The starting design is an antibody Fv whose VH and VL domains sit across loops, a strand and a helical stretch of its target, an MD-2-related lipid-recognition domain-containing protein from Anopheles.

The starting design: VH: QVQLQESGPGLVAPSQSLSITCTVSGFSLINKLVNWVRQPPGKGLEWLGMISLLGSTFYNSALKSRLSISKDNSKSQVFLKMNSLHTDDTARYYCARSESQSLGYWGQGTTLTVSS VL: DIVLTQSPASLSASVGETVTITCRASGNVGKYFAWYQQKQGKSPQLLVYYASNLADGVPSRFSGSGSGTQYSLKINSLQPEDFGSYYCQHSKNNLYTFGGGTKLEIK

The target: MLPNYSVSSYSAENTFNCTLRSSEEIEGPLKYTATIQRCEMDLSKCEFFNTIETDALCELFSDPTFTARFLNSVSPPLTCPTKPGDYVFLNNKWDLSAVVRLPGSAYRWNIVTTVDQIATGRTVFCSEMMARIVVLRKKSNRIKH

This is the structural model for those sequences.
């Protein structure tokens, strides 16, 4: 049985809007897992690329480097335990390049994220996101940044 | 096997600086947080600080003006620097890995003596 | 800063007895609470994490309880290997603080 989290929207340009809803208190400690697949542009073939995982998610909720980079708009703040309620992200920045380098603008990337309670093994959050990495100007004439 | 091992100078004069290295194996510093804890002879445990997997540092407020924690992920090393040493800083110094917001793995510790 | 007041400072008990060590926090630390055992000359070892979860390999005669500001470690049916020092610890907001310790001596 999955918990009552929901994600309502996504926006481009390294920002997103969503509401995460929890009908129950979610006790820590929590494990974060992101499974990354590399897909052809037409999505005809996807294959495993990498997994990012940590059992320190509750610690990260209180880490100012992490919250500034990934949880910079959420209200109320995410904590452990996570109290029931709506957690609203408005123009939140989320840039996986701070953690992993995804090479190649010729691909689409499928990222499945789960959060599990370590003590029980129960999945309390699951999402799937499809992203494309745009390479700005290769070099020489103009460097955008 | 998860292991943490401290190495330091052993003996340092007052007013000098301490540098202790924690070398870790069996895990990556990009996935785990590492803490420093000390124990003066015959006394209790005192937490000094922690470095997170993204490099944020957290310090014991009473000591933070003298502490600096850093790491080198590629070398699997965490560093403790403490300035302006006093004889009261004589202690066994441990590094320990956070495990579910607790200290689940500890090194053997290294003794620092601060003496003229 | 949240301080931990651990009591008693020392405790003497016989094999087979049940003992309780207590720790009071000066502010609400929720479930961000742990207990450690340290035998003389050794590194500390985690006993209880997240207030009540036993660490791997810890005998079931140990149990942790509490929330908010009041916490206890209970040791049922003391064994000779249980003597040593015990420390409580909170980790709220990634700031760790230890209690003063309890020395447990077996008669």
């Amino acid at each position: 049985m999955l918990p009552n989290y929901s994600v309502s929207s996504y926006s481009a340009e390294n920002t997103f809007n969503c509401t995460l809803r929890s009908s129950e208190e979610i006790e820590g400690p929590l494990k974060y897992t992101a499974t990354i697949q590399r897909c052809e542009m037409d999505l005809s073939k996807c294959e495993f690329f990498n997994t990012i995982e940590t059992d320190a998610l509750c610690e990260l909720f209180s880490d100012p480097t992490f919250t500034a980079r990934f949880l910079n708009s959420v209200s109320p703040p995410l904590t452990c335990p996570t109290k029931p309620g709506d957690y609203v992200f408005l123009n939140n920045k989320w840039d996986l390049s701070a953690v992993v380098r995804l090479p190649g603008s010729a691909y689409r990337w499928n990222i499945v994220t789960t959060v599990d309670q370590i003590a029980t093994g129960r999945t309390v959050f699951c999402s799937e996101m499809m992203a494309r990495i745009v390479v700005l100007r290769k070099k020489s004439n103009r460097i955008k940044h | 096997q998860v292991q943490l091992q401290e190495s330091g100078p052993g003996l340092v004069a007052p007013s000098q600086s301490l540098s202790i290295t924690c070398t870790v194996s069996g895990f990556s510093l990009i996935n785990k947080l590492v803490n420093w804890v000390r124990q003066p002879p015959g006394k209790g445990l005192e937490w000094l600080g922690m470095i997170s997997l993204l490099g944020s540092t957290f310090y014991n407020s009473a000591l933070k003006s003298r502490l600096s924690i850093s790491k080198d992920n590629s070398k699997s090393q965490v560093f403790l620097k403490m300035n302006s040493l006093h004889t009261d800083d004589t202690a066994r110094y441990y590094c320990a890995r956070s495990e579910s917001q607790s200290l689940g793995y500890w090194g053997q510790g290294t003794t620092l003596t601060v003496s003229s | 800063d949240i301080v931990l007041t651990q009591s008693p400072a020392s405790l003497s008990a016989s094999v087979g007895e049940t003992v309780t060590i207590t720790c009071r926090a000066s502010g609400n630390v929720g479930k961000y609470f742990a207990w450690y055992q340290q035998k003389q000359g050794k590194s500390p070892q985690l006993l209880v994490y997240y207030a009540s979860n036993l660490a791997d390999g810890v005998p079931s005669r140990f149990s942790g309880s509490g929330s908010g500001t009041q916490y206890s470690l209970k040791i049922n049916s003391l064994q000779p290997e249980d003597f040593g020092s015990y420390y409580c610890q909170h980790s709220k907001n990634n700031l760790y603080t230890f209690g003063g310790g309890t020395k447990l001596e077996i008669k």

Every structure here is predicted, and every verdict on binding is computed from the modelled interface, with nothing measured. Numbering runs sequentially along each chain, not by an antibody scheme. Binder residues carry a VH or VL label, and all others belong to the target.

The site is rich in acidic side chains. In CDR-H1, VH K32 forms a salt bridge with target D55, and VH L33 rests against E59. In CDR-H2, VH S52 and VH S56 hydrogen-bond to D63, while VH L53 and VH L54 cover the largely hydrophobic L60, T65 and F66. CDR-H3 meets P29, C58 and E59, and brings VH E99 close to the like charge of D55. VL Y50 lies along the target loop from E27 to P29, VL Y32 reaches C80, and VL N94 holds the backbone of E59.

The first design carries VL N93->S/N94->S in CDR-L3. VL N93 only grazes target S62, whereas VL N94 leans on E59 and hydrogen-bonds to its backbone. Relative to the starting design, the pair is predicted to make the Fv a far poorer binder. No reliable bound arrangement emerges, so the serines cannot be assigned contacts. Serine is polar but shorter than asparagine and may fall short of the E59 backbone, although this design alone cannot separate the mutations. Neither is kept.

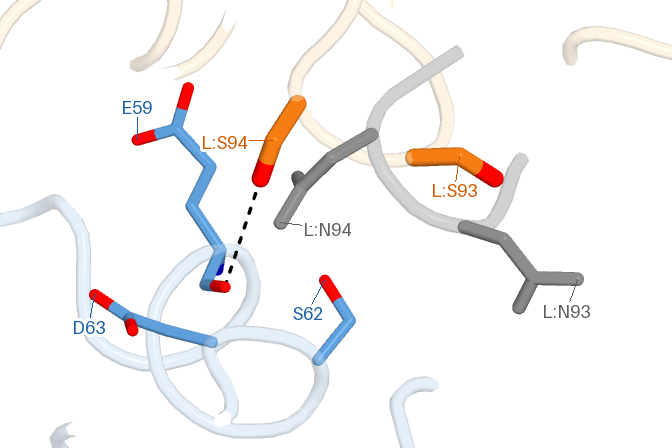
VL N93->S/N94->S beside target E59, S62 and D63, with old side chains in gray, new ones in orange and target residues in blue. Only one of the repeated predictions is pictured each time, with dashes for its possible hydrogen bonds; the description keeps to bonds found in a majority of the models.

In CDR-H2, VH S56->Y/F58->I replaces a serine that hydrogen-bonds to target D63 and T65 and a ring that lies against D63 and P64. With the starting design still the reference, predicted affinity decreases sharply, and the pair is dropped. The Fv can no longer be placed on the target with confidence. Tyrosine carries its hydroxyl much farther out than serine does, and isoleucine lacks a flat face to lay against proline, so either mutation could be responsible.

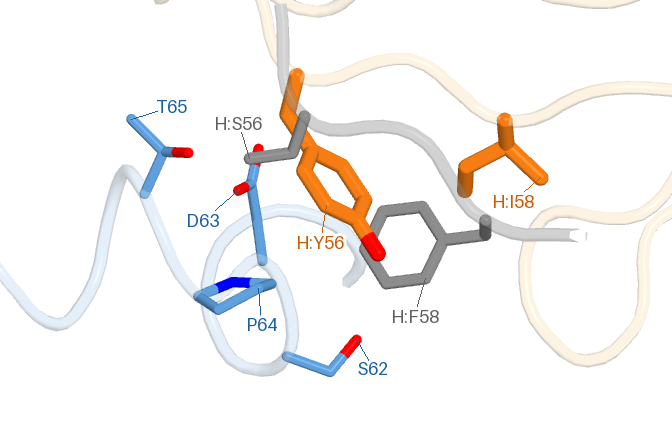
VH S56->Y/F58->I with target S62, D63, P64 and T65.

VL N93->S now appears alone, changing the asparagine that brushes target S62. The predicted affinity of this variant, set against the starting design, comes out about even, and the mutation is not carried forward. The serine touches S62 just as lightly. This suggests that the earlier CDR-L3 loss comes from VL N94->S, either by itself or in combination with its neighbour.

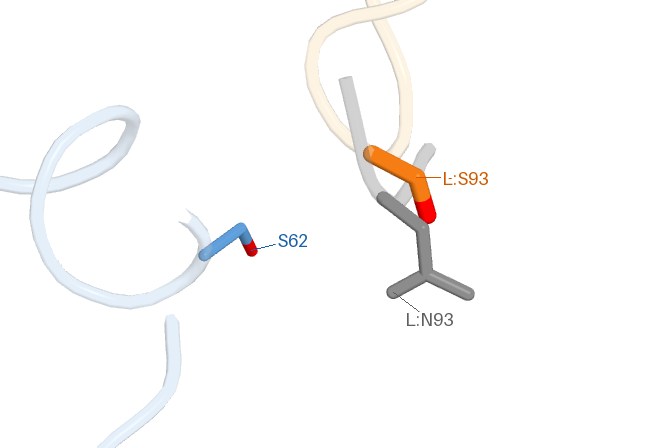
VL N93->S next to target S62.

The next design combines VH S56->R with VL K31->N. The serine is the hydrogen-bond partner of target D63 and T65, and the CDR-L1 lysine has only a passing contact with E27. With the starting design as the baseline, the pair greatly lowers computed affinity and is discarded. There is no trustworthy model of the new contacts. Arginine might seem a natural match for D63, but it is probably too long for a spot where serine bonds at close range. Removing a positive charge near E27 may also contribute.

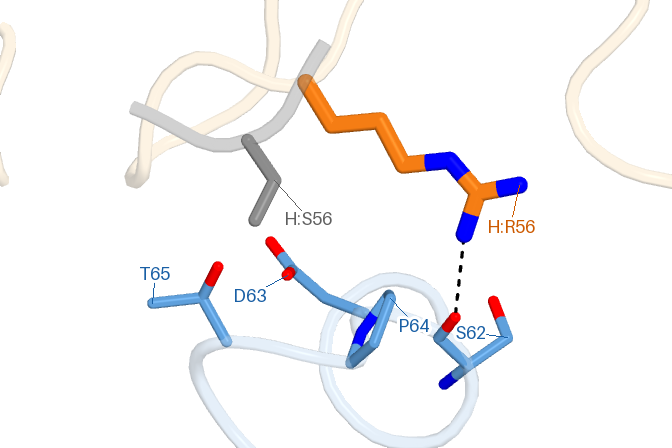
VH S56->R with target S62, D63, P64 and T65.

VL Y50->D changes the CDR-L2 tyrosine that lies over target E27, G28 and P29 and hydrogen-bonds to the G28 backbone. Relative to the starting design, it is predicted to make a much poorer binder, so the tyrosine stays. The binding position becomes uncertain. A likely reason is that aspartate gives up both the ring's surface and the hydroxyl's reach, while putting a negative charge near E27.

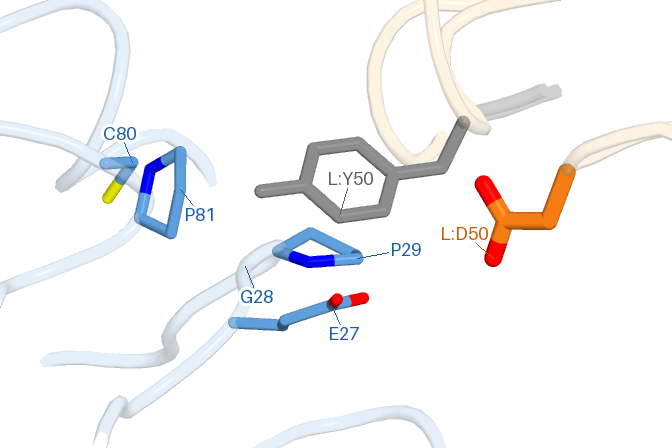
VL Y50->D with target E27, G28, P29, C80 and P81.

In CDR-L1, VL Y32->S replaces a tyrosine that presses on target C80 and hydrogen-bonds to its backbone. With the starting design as reference, predicted affinity increases, and this becomes the best design so far. The serine has no lasting contact with the target, but VL Y50 gains a hydrogen bond to E27. Removing the bulky ring may let that nearby tyrosine settle more favorably on its loop. A residue can make plausible contacts and still be worth replacing.

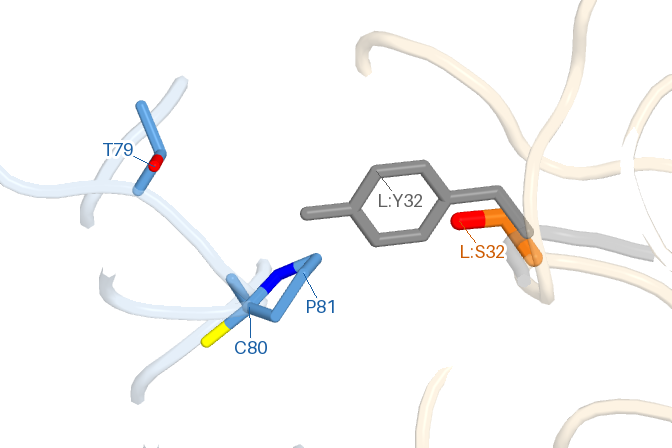
VL Y32->S beside target T79, C80 and P81.

On this new background, VL N94->R swaps out the asparagine that rests on target E59 and bonds to its backbone. The variant's modelled affinity, set against the best design so far, comes out far behind, and the asparagine is retained. No convincing complex is predicted. Although arginine complements the charge of E59, the original hydrogen bond is to the main chain, and it probably depends on a reach and geometry that arginine cannot reproduce.

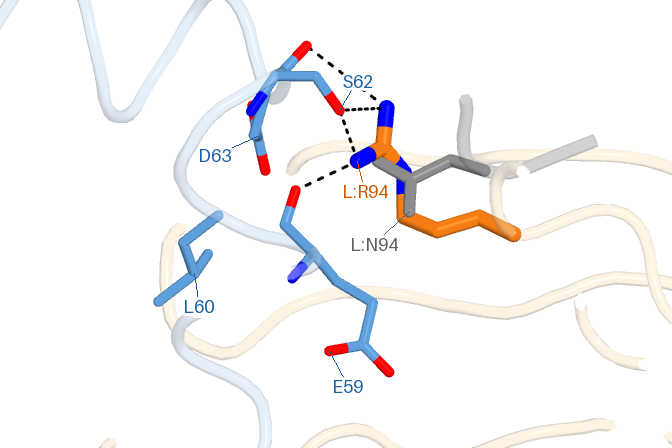
VL N94->R with target E59, L60, S62 and D63.

VH S98->T adds a methyl group to a CDR-H3 serine that scarcely meets target E59. With the best design so far as the baseline, it keeps predicted affinity about level and is not adopted. The threonine skims D55 and E59, and VH Q101 stops resting against E59. The position seems to contribute little directly and to have room for this modest change.

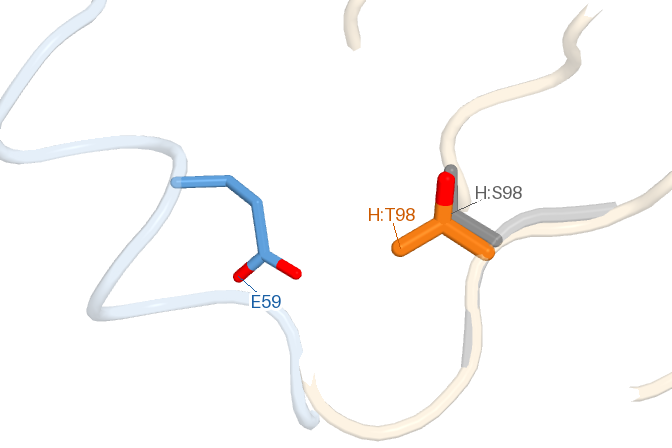
VH S98->T near target E59.

VH F58->S/S98->V changes that same serine together with the CDR-H2 phenylalanine lying against target D63 and P64. Relative to the best design so far, the pair is expected to make a far poorer binder, and it is set aside. VH S58 has no stable contact with the target, while VH V98 grazes D55 and E59 much as threonine does. The lost ring is therefore the likelier cause, but valine also removes a hydroxyl that threonine preserves, and neither mutation is tested alone.

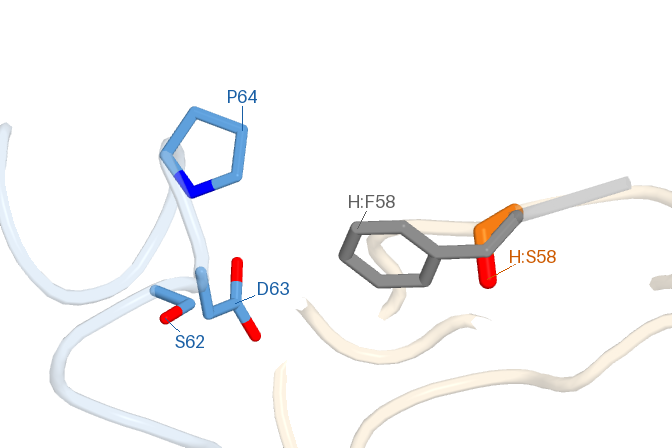
VH F58->S with target S62, D63 and P64.

VL Y50->L puts an aliphatic side chain in place of the tyrosine, which now covers target E27 to P29 and hydrogen-bonds to both E27 and the G28 backbone. With the best design so far as reference, computed affinity decreases, and the mutation is dropped. Leucine keeps only the contact with P29. Its hydrophobic surface apparently suits the proline, but it neither spans the rest of the loop nor supplies the hydrogen bonds.

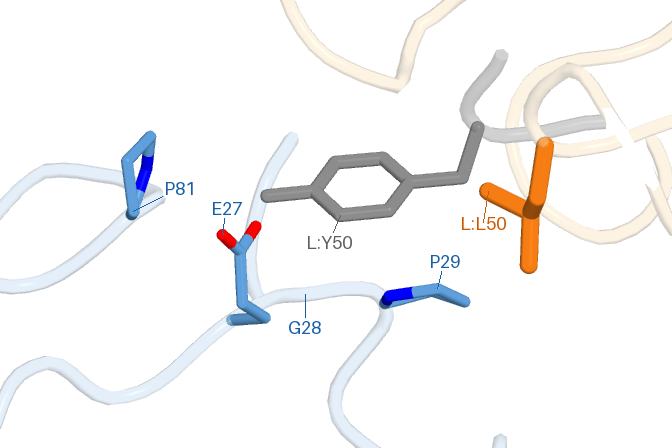
VL Y50->L with target E27, G28, P29 and P81.

In CDR-L3, VL S91->K replaces a serine that has no consistent contact with the target. The predicted affinity of this variant, set against the best design so far, comes out ahead, so the mutation is carried forward with VL Y32->S. The lysine reaches target E59 and lies against it. Elsewhere, VH L33 gains contact with A56, VH Q101 gives up its packing and backbone hydrogen bond at E59 while gaining P29, and VL Y50 loses its bond to the G28 backbone. A long, positive side chain plausibly suits this acidic spot, although no salt bridge is seen and the surrounding shifts may share in the gain.

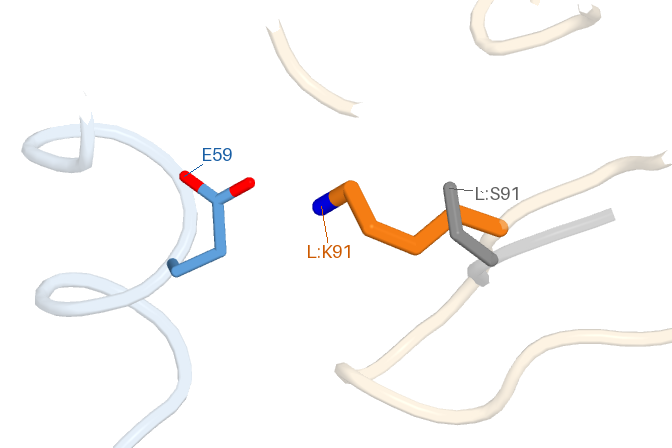
VL S91->K beside target E59.

VH L54->Q/S100->G alters the CDR-H2 leucine that sits on target T65 and F66 and the CDR-H3 serine that meets P29. With the best design so far as the baseline, the pair lowers predicted affinity steeply and is not kept. The modelled complex is too uncertain to show new contacts. Glutamine brings a polar amide to a largely hydrophobic patch, and glycine removes a side chain and may loosen its loop. Either could account for the loss.

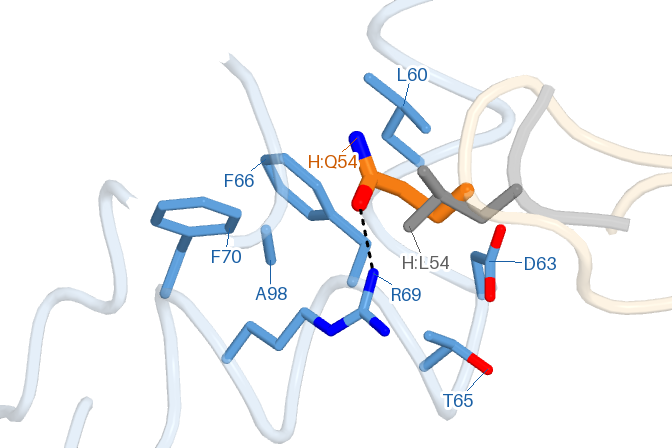
VH L54->Q among target residues including L60, T65, F66 and F70.

VL Y50->F removes only the hydroxyl from the tyrosine that covers target E27 to P29 and hydrogen-bonds to E27. Relative to the best design so far, it is predicted to make a far poorer binder, and the tyrosine again stays. The variant finds no dependable placement on the target. This points to the hydroxyl as important, though leucine also lacks it and loses less on an earlier background. The contacts do not explain that difference.

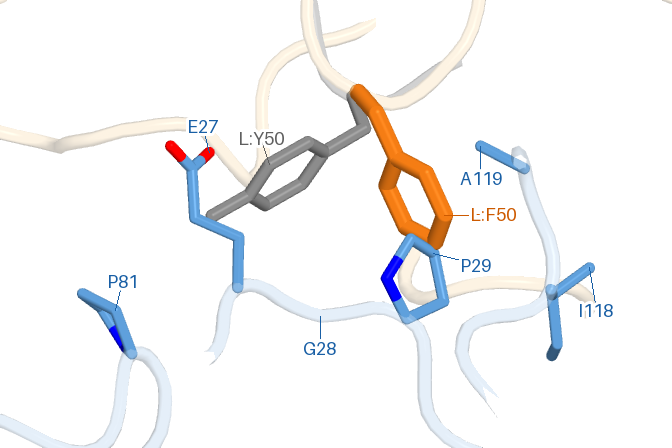
VL Y50->F laid onto the earlier design's pose, with target residues including E27, G28 and P29.

Another design pairs VH S56->T with VL N94->L. The serine hydrogen-bonds to target D63 and T65, and the asparagine rests on E59 and by now bonds to the backbones of both E59 and S62. With the best design so far as reference, modelled affinity decreases greatly, and both mutations are discarded. No well-defined binding mode remains. Leucine is close to asparagine in size but its side chain cannot hydrogen-bond, while threonine keeps a hydroxyl but may crowd it with the extra methyl. Their separate effects are unknown.

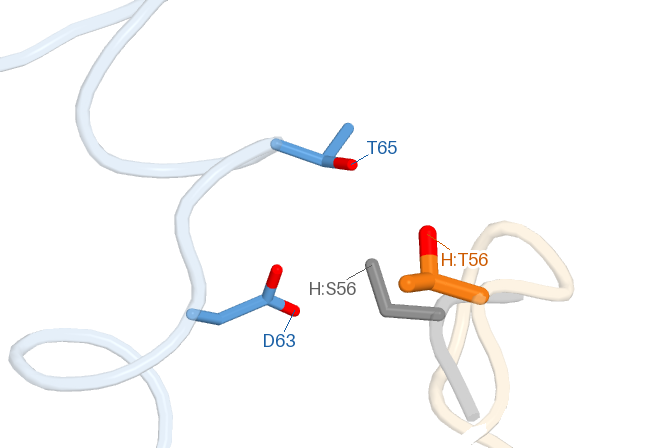
VH S56->T laid onto the earlier design's pose, with target D63 and T65.

VH K32->R/E99->Q changes two residues near target D55: the CDR-H1 lysine that forms a salt bridge with it, and the CDR-H3 glutamate that shares its negative charge. The variant's predicted affinity, set against the best design so far, comes out ahead, and both mutations are kept. VH R32 lies against D55 and forms salt bridges with both E53 and D55. VH Q99 only brushes D55, and VH F58 loses its contact with D63. Arginine's broad guanidinium group can span neighbouring acids, and glutamine presumably relieves repulsion, but the gain cannot be assigned to either alone.

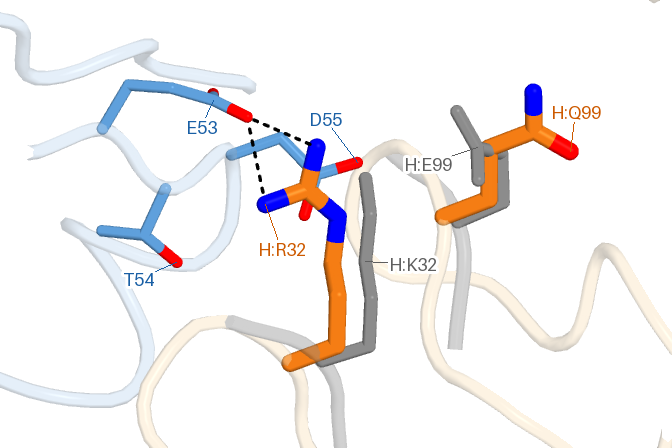
VH K32->R/E99->Q with target E53, T54 and D55.

The best design overall carries VH K32->R/E99->Q and VL Y32->S/S91->K. It is predicted to bind far better than the starting design, and its interface is modelled with confidence.

Its sequence: VH: QVQLQESGPGLVAPSQSLSITCTVSGFSLINRLVNWVRQPPGKGLEWLGMISLLGSTFYNSALKSRLSISKDNSKSQVFLKMNSLHTDDTARYYCARSQSQSLGYWGQGTTLTVSS VL: DIVLTQSPASLSASVGETVTITCRASGNVGKSFAWYQQKQGKSPQLLVYYASNLADGVPSRFSGSGSGTQYSLKINSLQPEDFGSYYCQHKKNNLYTFGGGTKLEIK

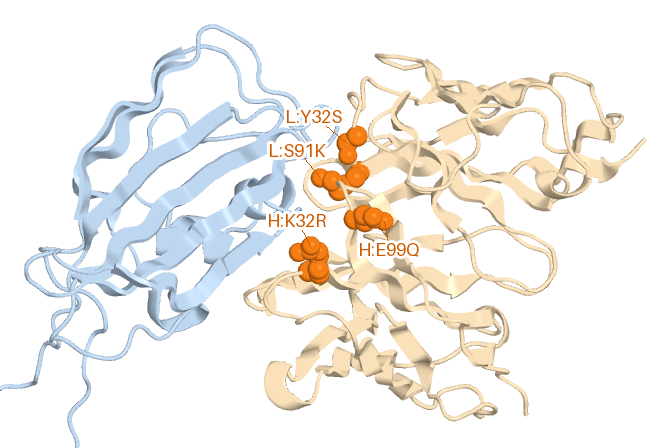
The whole final complex, with the target in pale blue, the binder in pale orange and the side chains that differ from the start as orange spheres.

Against this target, the predictions favor a binder that answers the acidic surface with well-placed positive charge. That means arginine at VH 32 facing E53 and D55, together with neutral glutamine at VH 99, and lysine at VL 91 against E59. They also favor tyrosine at VL 50, with its ring on the E27 to P29 loop and its hydroxyl available to E27, and a small serine nearby at VL 32.

Compact hydrogen-bonding side chains appear to suit the target's helical stretch: asparagine at VL 94 for the E59 and S62 backbones, and serine at VH 56 for D63 and T65. Beside them, leucine at VH 54 covers T65 and F66, and phenylalanine is the safer choice at VH 58, even though it is not among the final design's main contacts. The evidence for these three VH positions comes only from paired mutations and is correspondingly weaker.

The predictions argue against acidic side chains near the target's own, against replacing VL Y50 even with phenylalanine, and against putting arginine where a short polar residue already makes close hydrogen bonds. Positive charge appears to help only where the side chain carrying it also fits.